Binder design against an Immunity protein 52 domain-containing protein

The target is an Immunity protein 52 domain-containing protein from Burkholderiales.

Target sequence: MVAAFHPAVIEASPDGYFEKQVFDDKPGVGWMLYLPKIITQQQVPEAHALIPVPEAGKRQTGTIIVSVTDAPFSVDNPEHVAIANRIEIRLVDQDLLPAYVDI

Starting binder sequence: EEEEALEELLEIIEALFRVARRFKNPYITLFAYLLLALVKEVEEAEEGPEEVTVEVELGGQTFYIRVFIASRRSRRRRRRRRRRRRLLRRRRRQ

The predicted pose of the binder on its target:
């Protein structure tokens, strides 16, 4: 049994965010992005939340990156879009964001 | 198989609910419910697609949740086509 059942990436974004994400060939953060990597706040300080998967105290297999925690993400809110964009840029800088072709 | 993919997704959803309760943040709770909608799509798509897309309404917006299952190069090309289909849908609405 191989680990082929791991979700590689989960994107959660409003319809209009795809036109505003930073990298066309890579997943966008938008509101939330799951990556099968251990990601720390020190690596991505721009994220408003980084949620380990599974819970703390168990072997972490992934991280949920959250751009906005105090409201639903709104594509019409330029502050929300800017936060998501900065997280995407930081993820690339940290070599954490795979291109779609590499997933 | 489909049971293992569902188990991984359920662990992700459980993590969101734990954090939502810890921070007392209903918006993270709402996102966990958005991910829960994916459970049904993953179950229904167990033999077909390696990418699942679920559409959910939240806060007056349509959110798309896209799940990519780790696999081969042909799945990557399919993901690019789904992104372009969403852009075409927006043009039709205009």
């Amino acid at each position: 049994m191989v680990a082929a059942f791991h979700p590689a990436v989960i994107e959660a974004s409003p319809d209009g965010y795809f036109e505003k994400q930073v990298f066309d060939d890579k997943p966008g953060v938008g509101w939330m992005l799951y990556l099968p990597k251990i990601i720390t706040q020190q690596q991505v300080p721009e994220a408003h939340a980084l949620i380990p998967v599974p819970e703390a105290g168990k072997r972490q297999t992934g991280t949920i990156i959250v751009s906005v925690t105090d409201a639903p993400f709104s594509v019409d809110n330029p502050e929300h879009v800017a936060i998501a964009n900065r997280i995407e840029i930081r993820l690339v800088d940290q070599d954490l964001l795979p291109a779609y072709v590499d997933i | 198989e489909e049971e293992e993919a569902l188990e991984e997704l359920l662990e992700i959803i459980e993590a969101l609910f734990r954090v939502a309760r810890r921070f007392k943040n209903p918006y993270i709770t709402l996102f966990a419910y958005l991910l829960l909608a994916l459970v049904k799509e993953v179950e229904e798509a167990e033999e077909g697609p390696e990418e699942v897309t679920v559409e959910v309404e939240l806060g007056g917006q349509t959110f798309y949740i896209r799940v990519f299952i780790a696999s081969r190069r042909s799945r990557r090309r399919r993901r690019r086509r789904r992104r372009r289909r969403r852009l075409l849908r927006r043009r039709r609405r205009q």

All structures and binding outcomes here are computed predictions, not laboratory measurements.

1. Problem: In the starting binder, our first incumbent, I12 touches target P7, I10, Y34 and V53, L16 meets target M32 and I64, and Q61 hydrogen-bonds to the target backbone at F73 and V75. Is predicted binding lower or higher after I12R, L16I and Q61L? Solution: Lower. The binder repositions, R12 and I16 lose steady contact, and L61 only grazes target P72 and F73. A charge facing a nonpolar patch and the lost hydrogen bonds are plausible causes, but their effects cannot be separated.

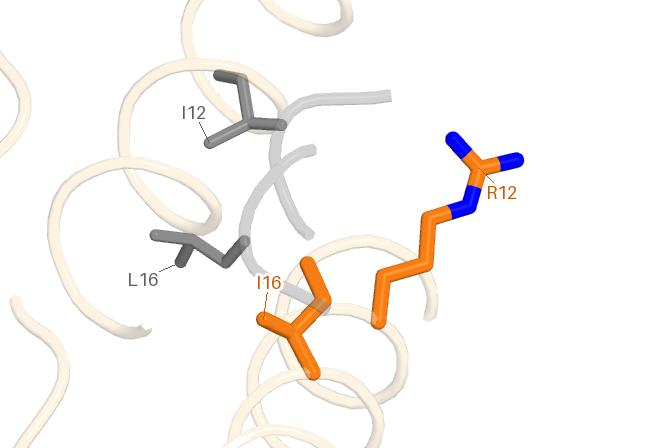
I12R and L16I, with the old binder overlaid on the new pose, old side chains gray and new ones orange; target residues, blue in other close-ups, are too distant to appear. Dashes in these pictures mark polar contacts in a single prediction; some don't hold up in repeat predictions, and the text doesn't count them.

2. Problem: Besides I12, the binder has F31 in helix 2, against target A12, W31 and M32, and F63 in strand 2, against target S13, P14, W31 and F73. Do I12V, F31I and F63H leave the modelled target bound more firmly? Solution: Yes, more firmly, and this mutant becomes the incumbent. In an adjusted pose, V12 meets target I10, Y34 and I64, I31 retains target W31, and H63 hydrogen-bonds to the backbone of target F73. Smaller side chains may let the surfaces settle together, though no single replacement can be credited.

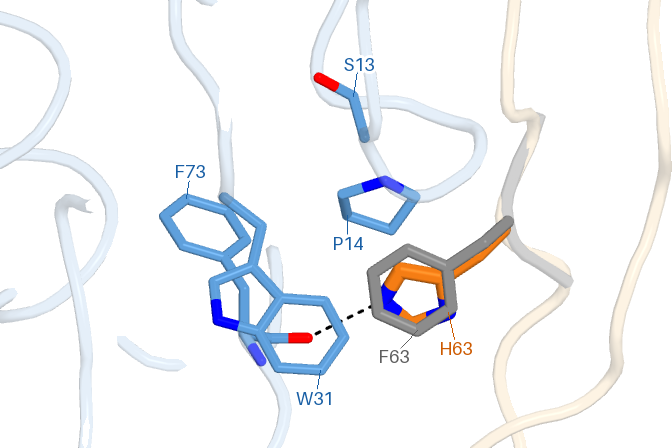
F63H with target S13, P14, W31 and F73.

3. Problem: On the binder's helices, E11 touches target P54, F23 covers target A49 and T69, and V42 meets target F5. What happens to predicted affinity with E11S, F23S and V42Y? Solution: It falls, so the incumbent stays. The binder moves, and while Y42 still reaches target F5, S11 merely brushes target V53 and S23 target T69. Serine is probably too small to cover these surfaces.

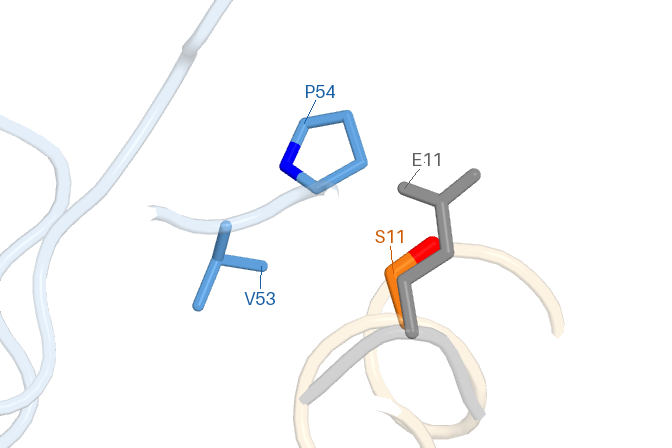
E11S with target V53 and P54.

4. Problem: Binder R66, in strand 2, holds target E11 through both a backbone hydrogen bond and a salt bridge. Would the R66T mutant be preferred over the incumbent? Solution: No, neither is predicted to bind better, and R66 stays. Threonine keeps the backbone bond without the salt bridge, suggesting that strand pairing matters more here than charge.

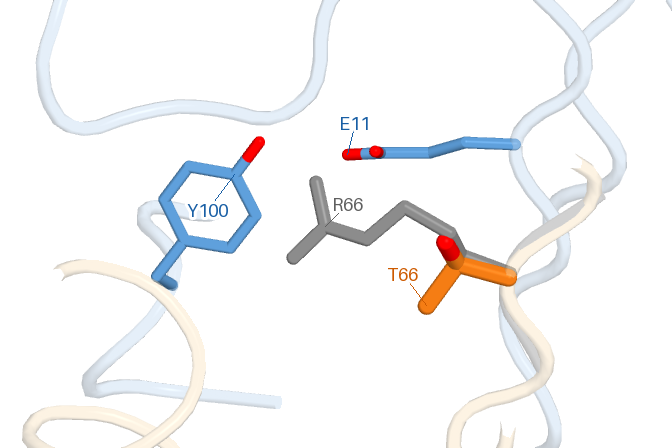
R66T with target E11 and Y100.

5. Problem: Binder H63 bonds to the backbone of target F73, while R82 and R89 in helix 3 touch target Y100 and F18, respectively. Is computed binding lower or higher after H63F, R82W and R89G? Solution: Essentially the same, and none is kept. F63 trades the hydrogen bond for packing, W82 adds target D25, and G89 loses contact. Position 63 seems to accept either ring, although gains and losses could be cancelling.

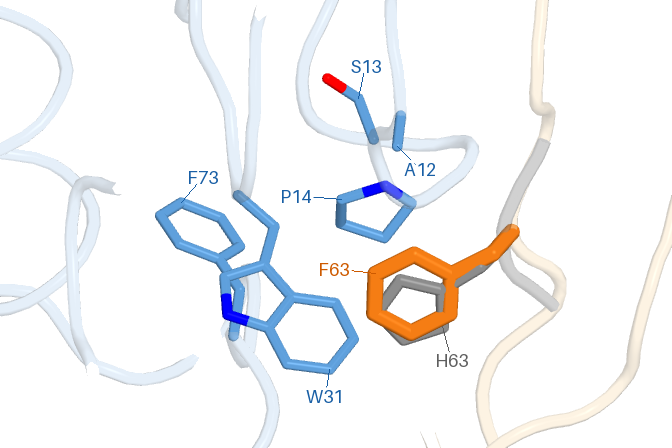
H63F with target S13, P14, W31 and F73.

6. Problem: Binder T62 and Y64 pair through their backbones with target D15 and S13, and binder R82 rests on target Y100. Are T62R, Y64V and R82Y expected to give a firmer grip than the incumbent's? Solution: Yes, and all three carry forward. The pairing survives, R62 adds a salt bridge to target D15, and Y82 spans target D25, Y100 and V101. Binder R75 and R79 also engage the target's C-terminal end. Both the charge match and the broader contact may contribute.

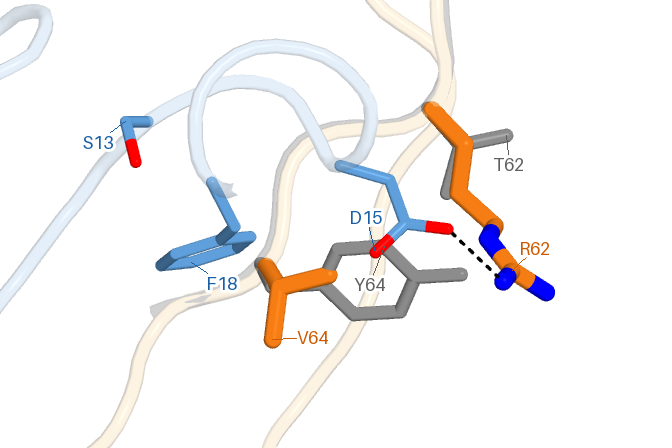
Y64V and T62R with target S13, D15 and F18.

7. Problem: Binder F68 lies against target V9, E11 and Y100, A70 touches target A8, and R89 bonds to the backbone of target D24. How does predicted affinity respond to F68Y, A70L and R89Y? Solution: It holds steady, and the incumbent remains. Y68 hydrogen-bonds to target E11, L70 leans on target H6 and A8, and Y89 engages target D15, F18 and E19. Binder R66 loses its salt bridge. New hydrogen bonds may gain little because they replace bonds to water.

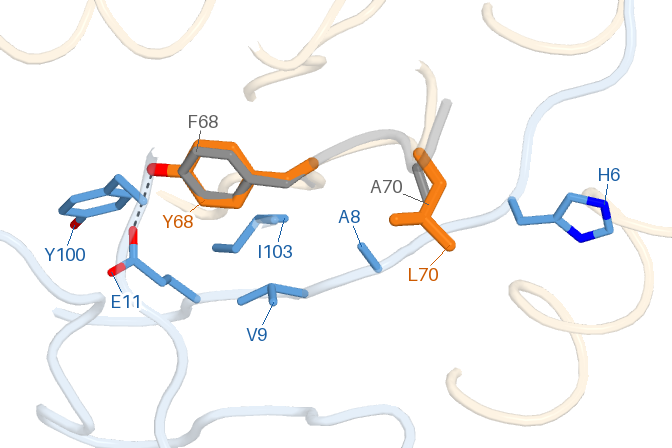
F68Y and A70L with target H6, A8, V9, E11 and Y100.

8. Problem: Binder E2, at the start of helix 1, makes no lasting contact with the target. Would the predictions favor E2L over the incumbent? Solution: No, they are about level, and E2 stays. Despite some contact changes elsewhere, leucine also finds no partner, so its nonpolar surface presumably goes unused.

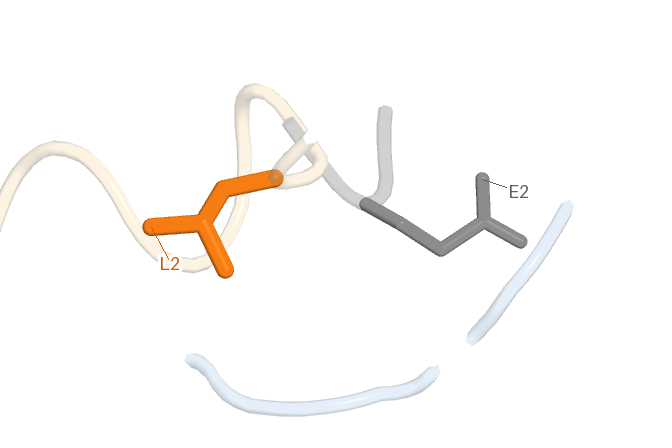
E2L, with the old binder overlaid on the new pose and no target residue near enough to draw.

9. Problem: Binder F23, in helix 1, sits against target A49 and T69. Is modelled binding lower or higher after F23L? Solution: Far lower, and F23 stays. Leucine keeps target T69 but loses A49, and binder R18 and Q61 each lose a hydrogen bond. This lone replacement suggests that being nonpolar is not enough: the site seems to need the ring's reach or flat shape, consistent with the earlier mutant containing F23S.

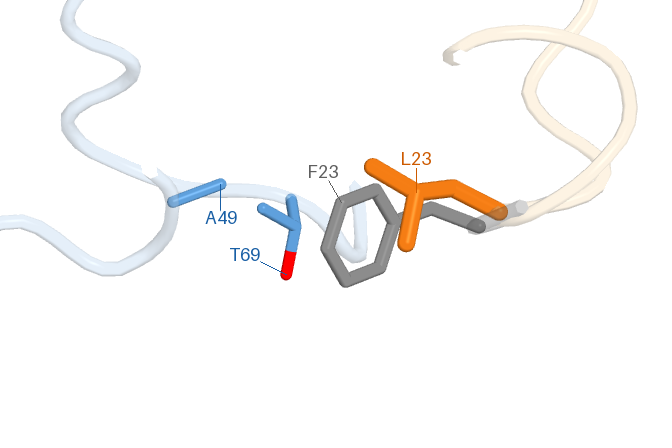
F23L with target A49 and T69.

10. Problem: Binder loop residues G48 and R91 have no stable partners on the target, and R66 bridges to target E11. Do G48P, R66T and R91P leave the target held more firmly in the model? Solution: Yes, and this mutant takes over. P48 meets target F5, T66 keeps the backbone bond to target E11, and P91 makes no consistent contact. Since R66T alone was neutral earlier, the prolines are the likelier contributors, perhaps through the new contact or stiffer loops.

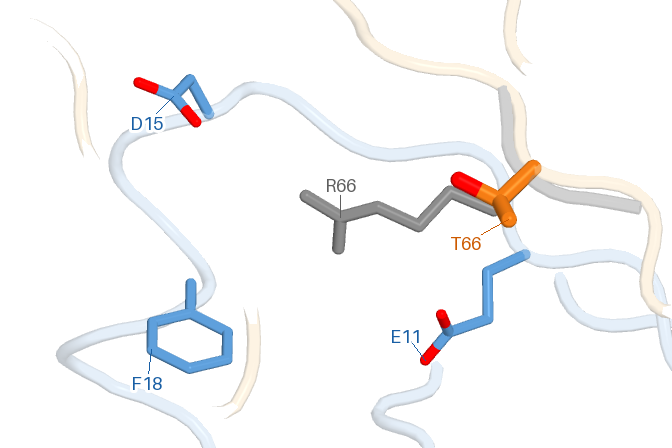
R66T with target E11, D15 and F18.

11. Problem: Binder E4 has no regular target contact, F68 touches target V9, E11, Y100 and I103, and R79 bonds to target V101 and D102. What do E4N, F68H and R79K do to computed affinity? Solution: It stays about the same, and none is adopted. N4 remains unengaged, H68 loses target I103 but hydrogen-bonds to target E11, and K79 only skims target V101. Position 68 apparently tolerates several rings, all of which preserve its backbone pairing.

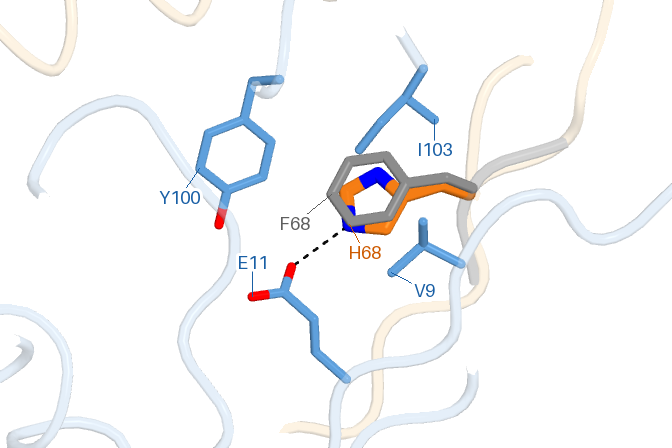
F68H with target V9, E11, Y100 and I103.

12. Problem: Binder I65, midway along strand 2, touches target A12. Would I65E be preferred for engaging the target? Solution: No, the incumbent is predicted to bind far better. E65 meets target P14 instead, the binder changes position, and helix 1 loses contacts with target F5, M32 and P54. The likely cost is placing a carboxylate where a nonpolar side chain was sheltered from water.

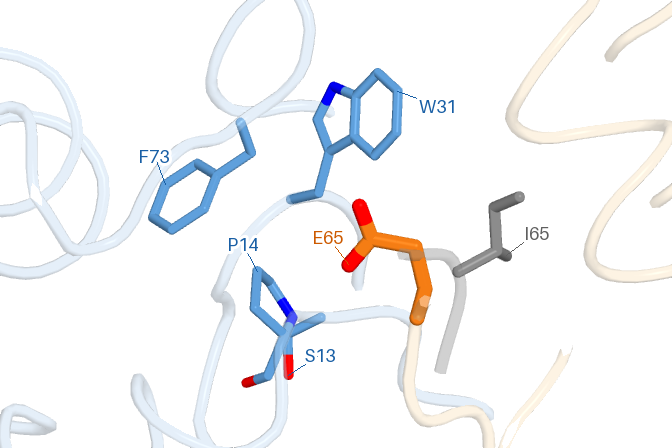
I65E, with the old binder overlaid on the new pose, beside target S13, P14, W31 and F73.

13. Problem: Binder E14, in helix 1, lies near the like charge of target E55. Does E14A lower or raise predicted binding? Solution: Neither, so E14 stays. Alanine removes the charge and makes no contact of its own. Any repulsion was probably weak, perhaps screened by water.

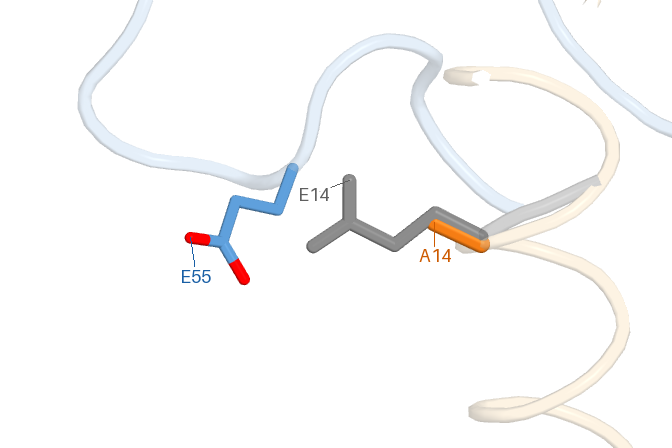
E14A with target E55.

14. Problem: Binder V12 nestles against target I10 and Y34, R62 forms a salt bridge with target D15, and L88 is unengaged. Are V12K, R62V and L88I expected to hold the target more firmly? Solution: No, much less firmly, and the incumbent stands. K12 touches target Y34 and V53 but not I10, V62 keeps only its backbone bond, and I88 stays free. As with I12R, a charge at position 12 may suit the nonpolar patch poorly, though the lost salt bridge could share the blame.

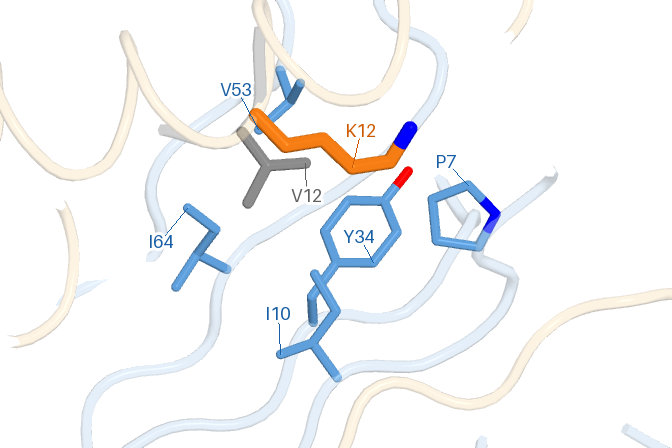
V12K with target P7, I10, Y34, V53 and I64.

15. Problem: Binder A5, early in helix 1, touches target F5 and H6. What happens to predicted affinity when A5L is introduced? Solution: It rises, and the replacement is kept. Leucine has the same partners, and binder I31 gains target M32, while some other contacts lapse. The larger side chain plausibly covers the target's rings more fully, although the contacts alone do not establish this.

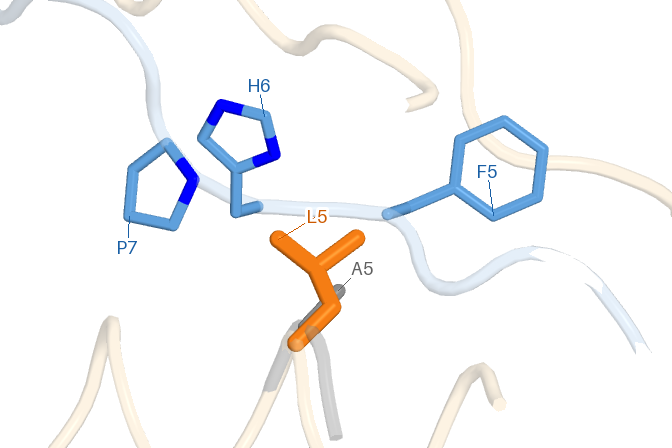
A5L with target F5, H6 and P7.

16. Problem: Binder Q61, in strand 2, hydrogen-bonds to target S74, D76 and the backbone of V75. Would Q61E be chosen over the incumbent? Solution: No, their modelled binding is about equal. E61 keeps the bonds to target S74 and V75 and touches target P14, but now faces target D76 as a like charge. The added packing may offset that penalty.

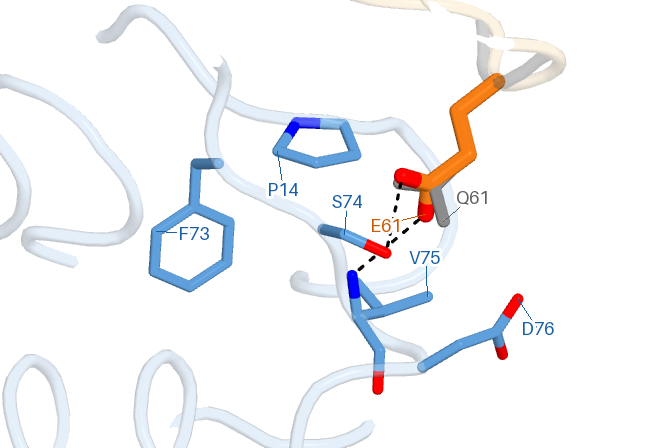
Q61E with target P14, S74, V75 and D76.

17. Problem: Binder F23 covers target A49 and T69, A70 pairs with the backbone of target H6, and R89 forms a salt bridge with target D15. Is predicted binding lower or higher after F23R, A70D and R89S? Solution: Far lower, and none is kept. R23 loses target A49, D70 touches target H6 without the backbone bond, and S89 gives up the salt bridge. F23L makes the missing ring a strong suspect, but all three replacements may contribute.

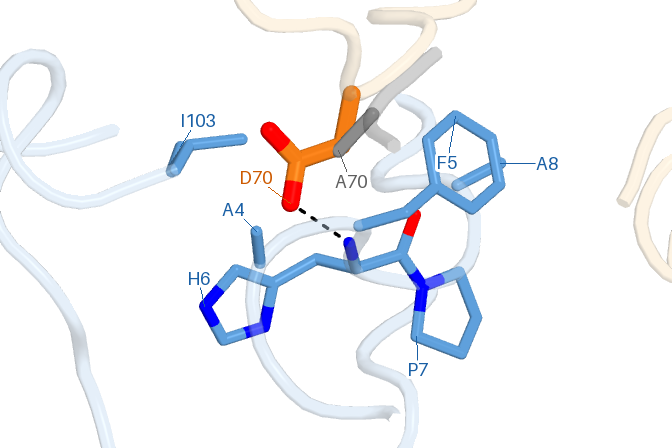
A70D with target F5, H6, P7 and A8.

The best design overall is mutant 15, which carries A5L, I12V, F31I, G48P, T62R, F63H, Y64V, R66T, R82Y and R91P. It is predicted to bind far better than the starting binder, with a confidently modelled interface.

Final binder sequence: EEEELLEELLEVIEALFRVARRFKNPYITLIAYLLLALVKEVEEAEEPPEEVTVEVELGGQRHVITVFIASRRSRRRRRRRYRRRRLLRRPRRQ

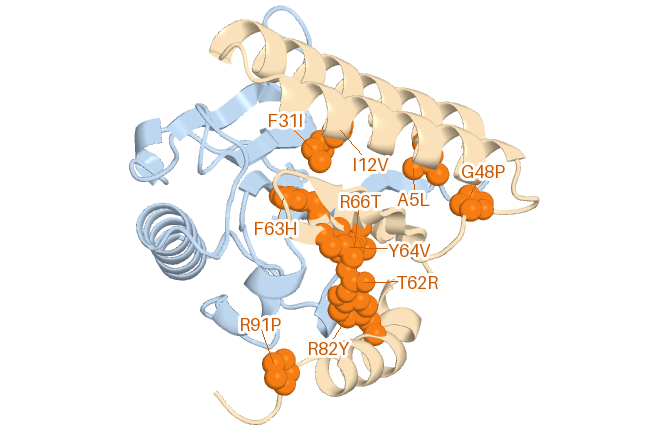
The final complex, with the target pale blue, the binder pale orange and side chains that differ from the start as orange spheres.

The predictions favor a binder whose strand 2 pairs with the target backbone from H6 to D15, using binder positions 62, 64, 66, 68 and 70. Side chains along this strand have some freedom: arginine or threonine serves at 66, several rings at 68, and glutamine or glutamate at 61. Arginine at 62 complements target D15, though its benefit is never isolated.

On the helices, the predictions favor leucine at 5 against target F5 and H6, a compact nonpolar residue at 12 against target I10 and Y34, and especially phenylalanine at 23 against target A49 and T69. Binder I31 and H63 against target W31, P48 against target F5, and Y82 against target Y100 all belong to favorable combinations. The clearest things to avoid are losing the ring at 23 and putting an acid in place of I65. Mutants with several replacements also argue against a positive charge at 12 and, less directly, leucine at 61 or aspartate at 70.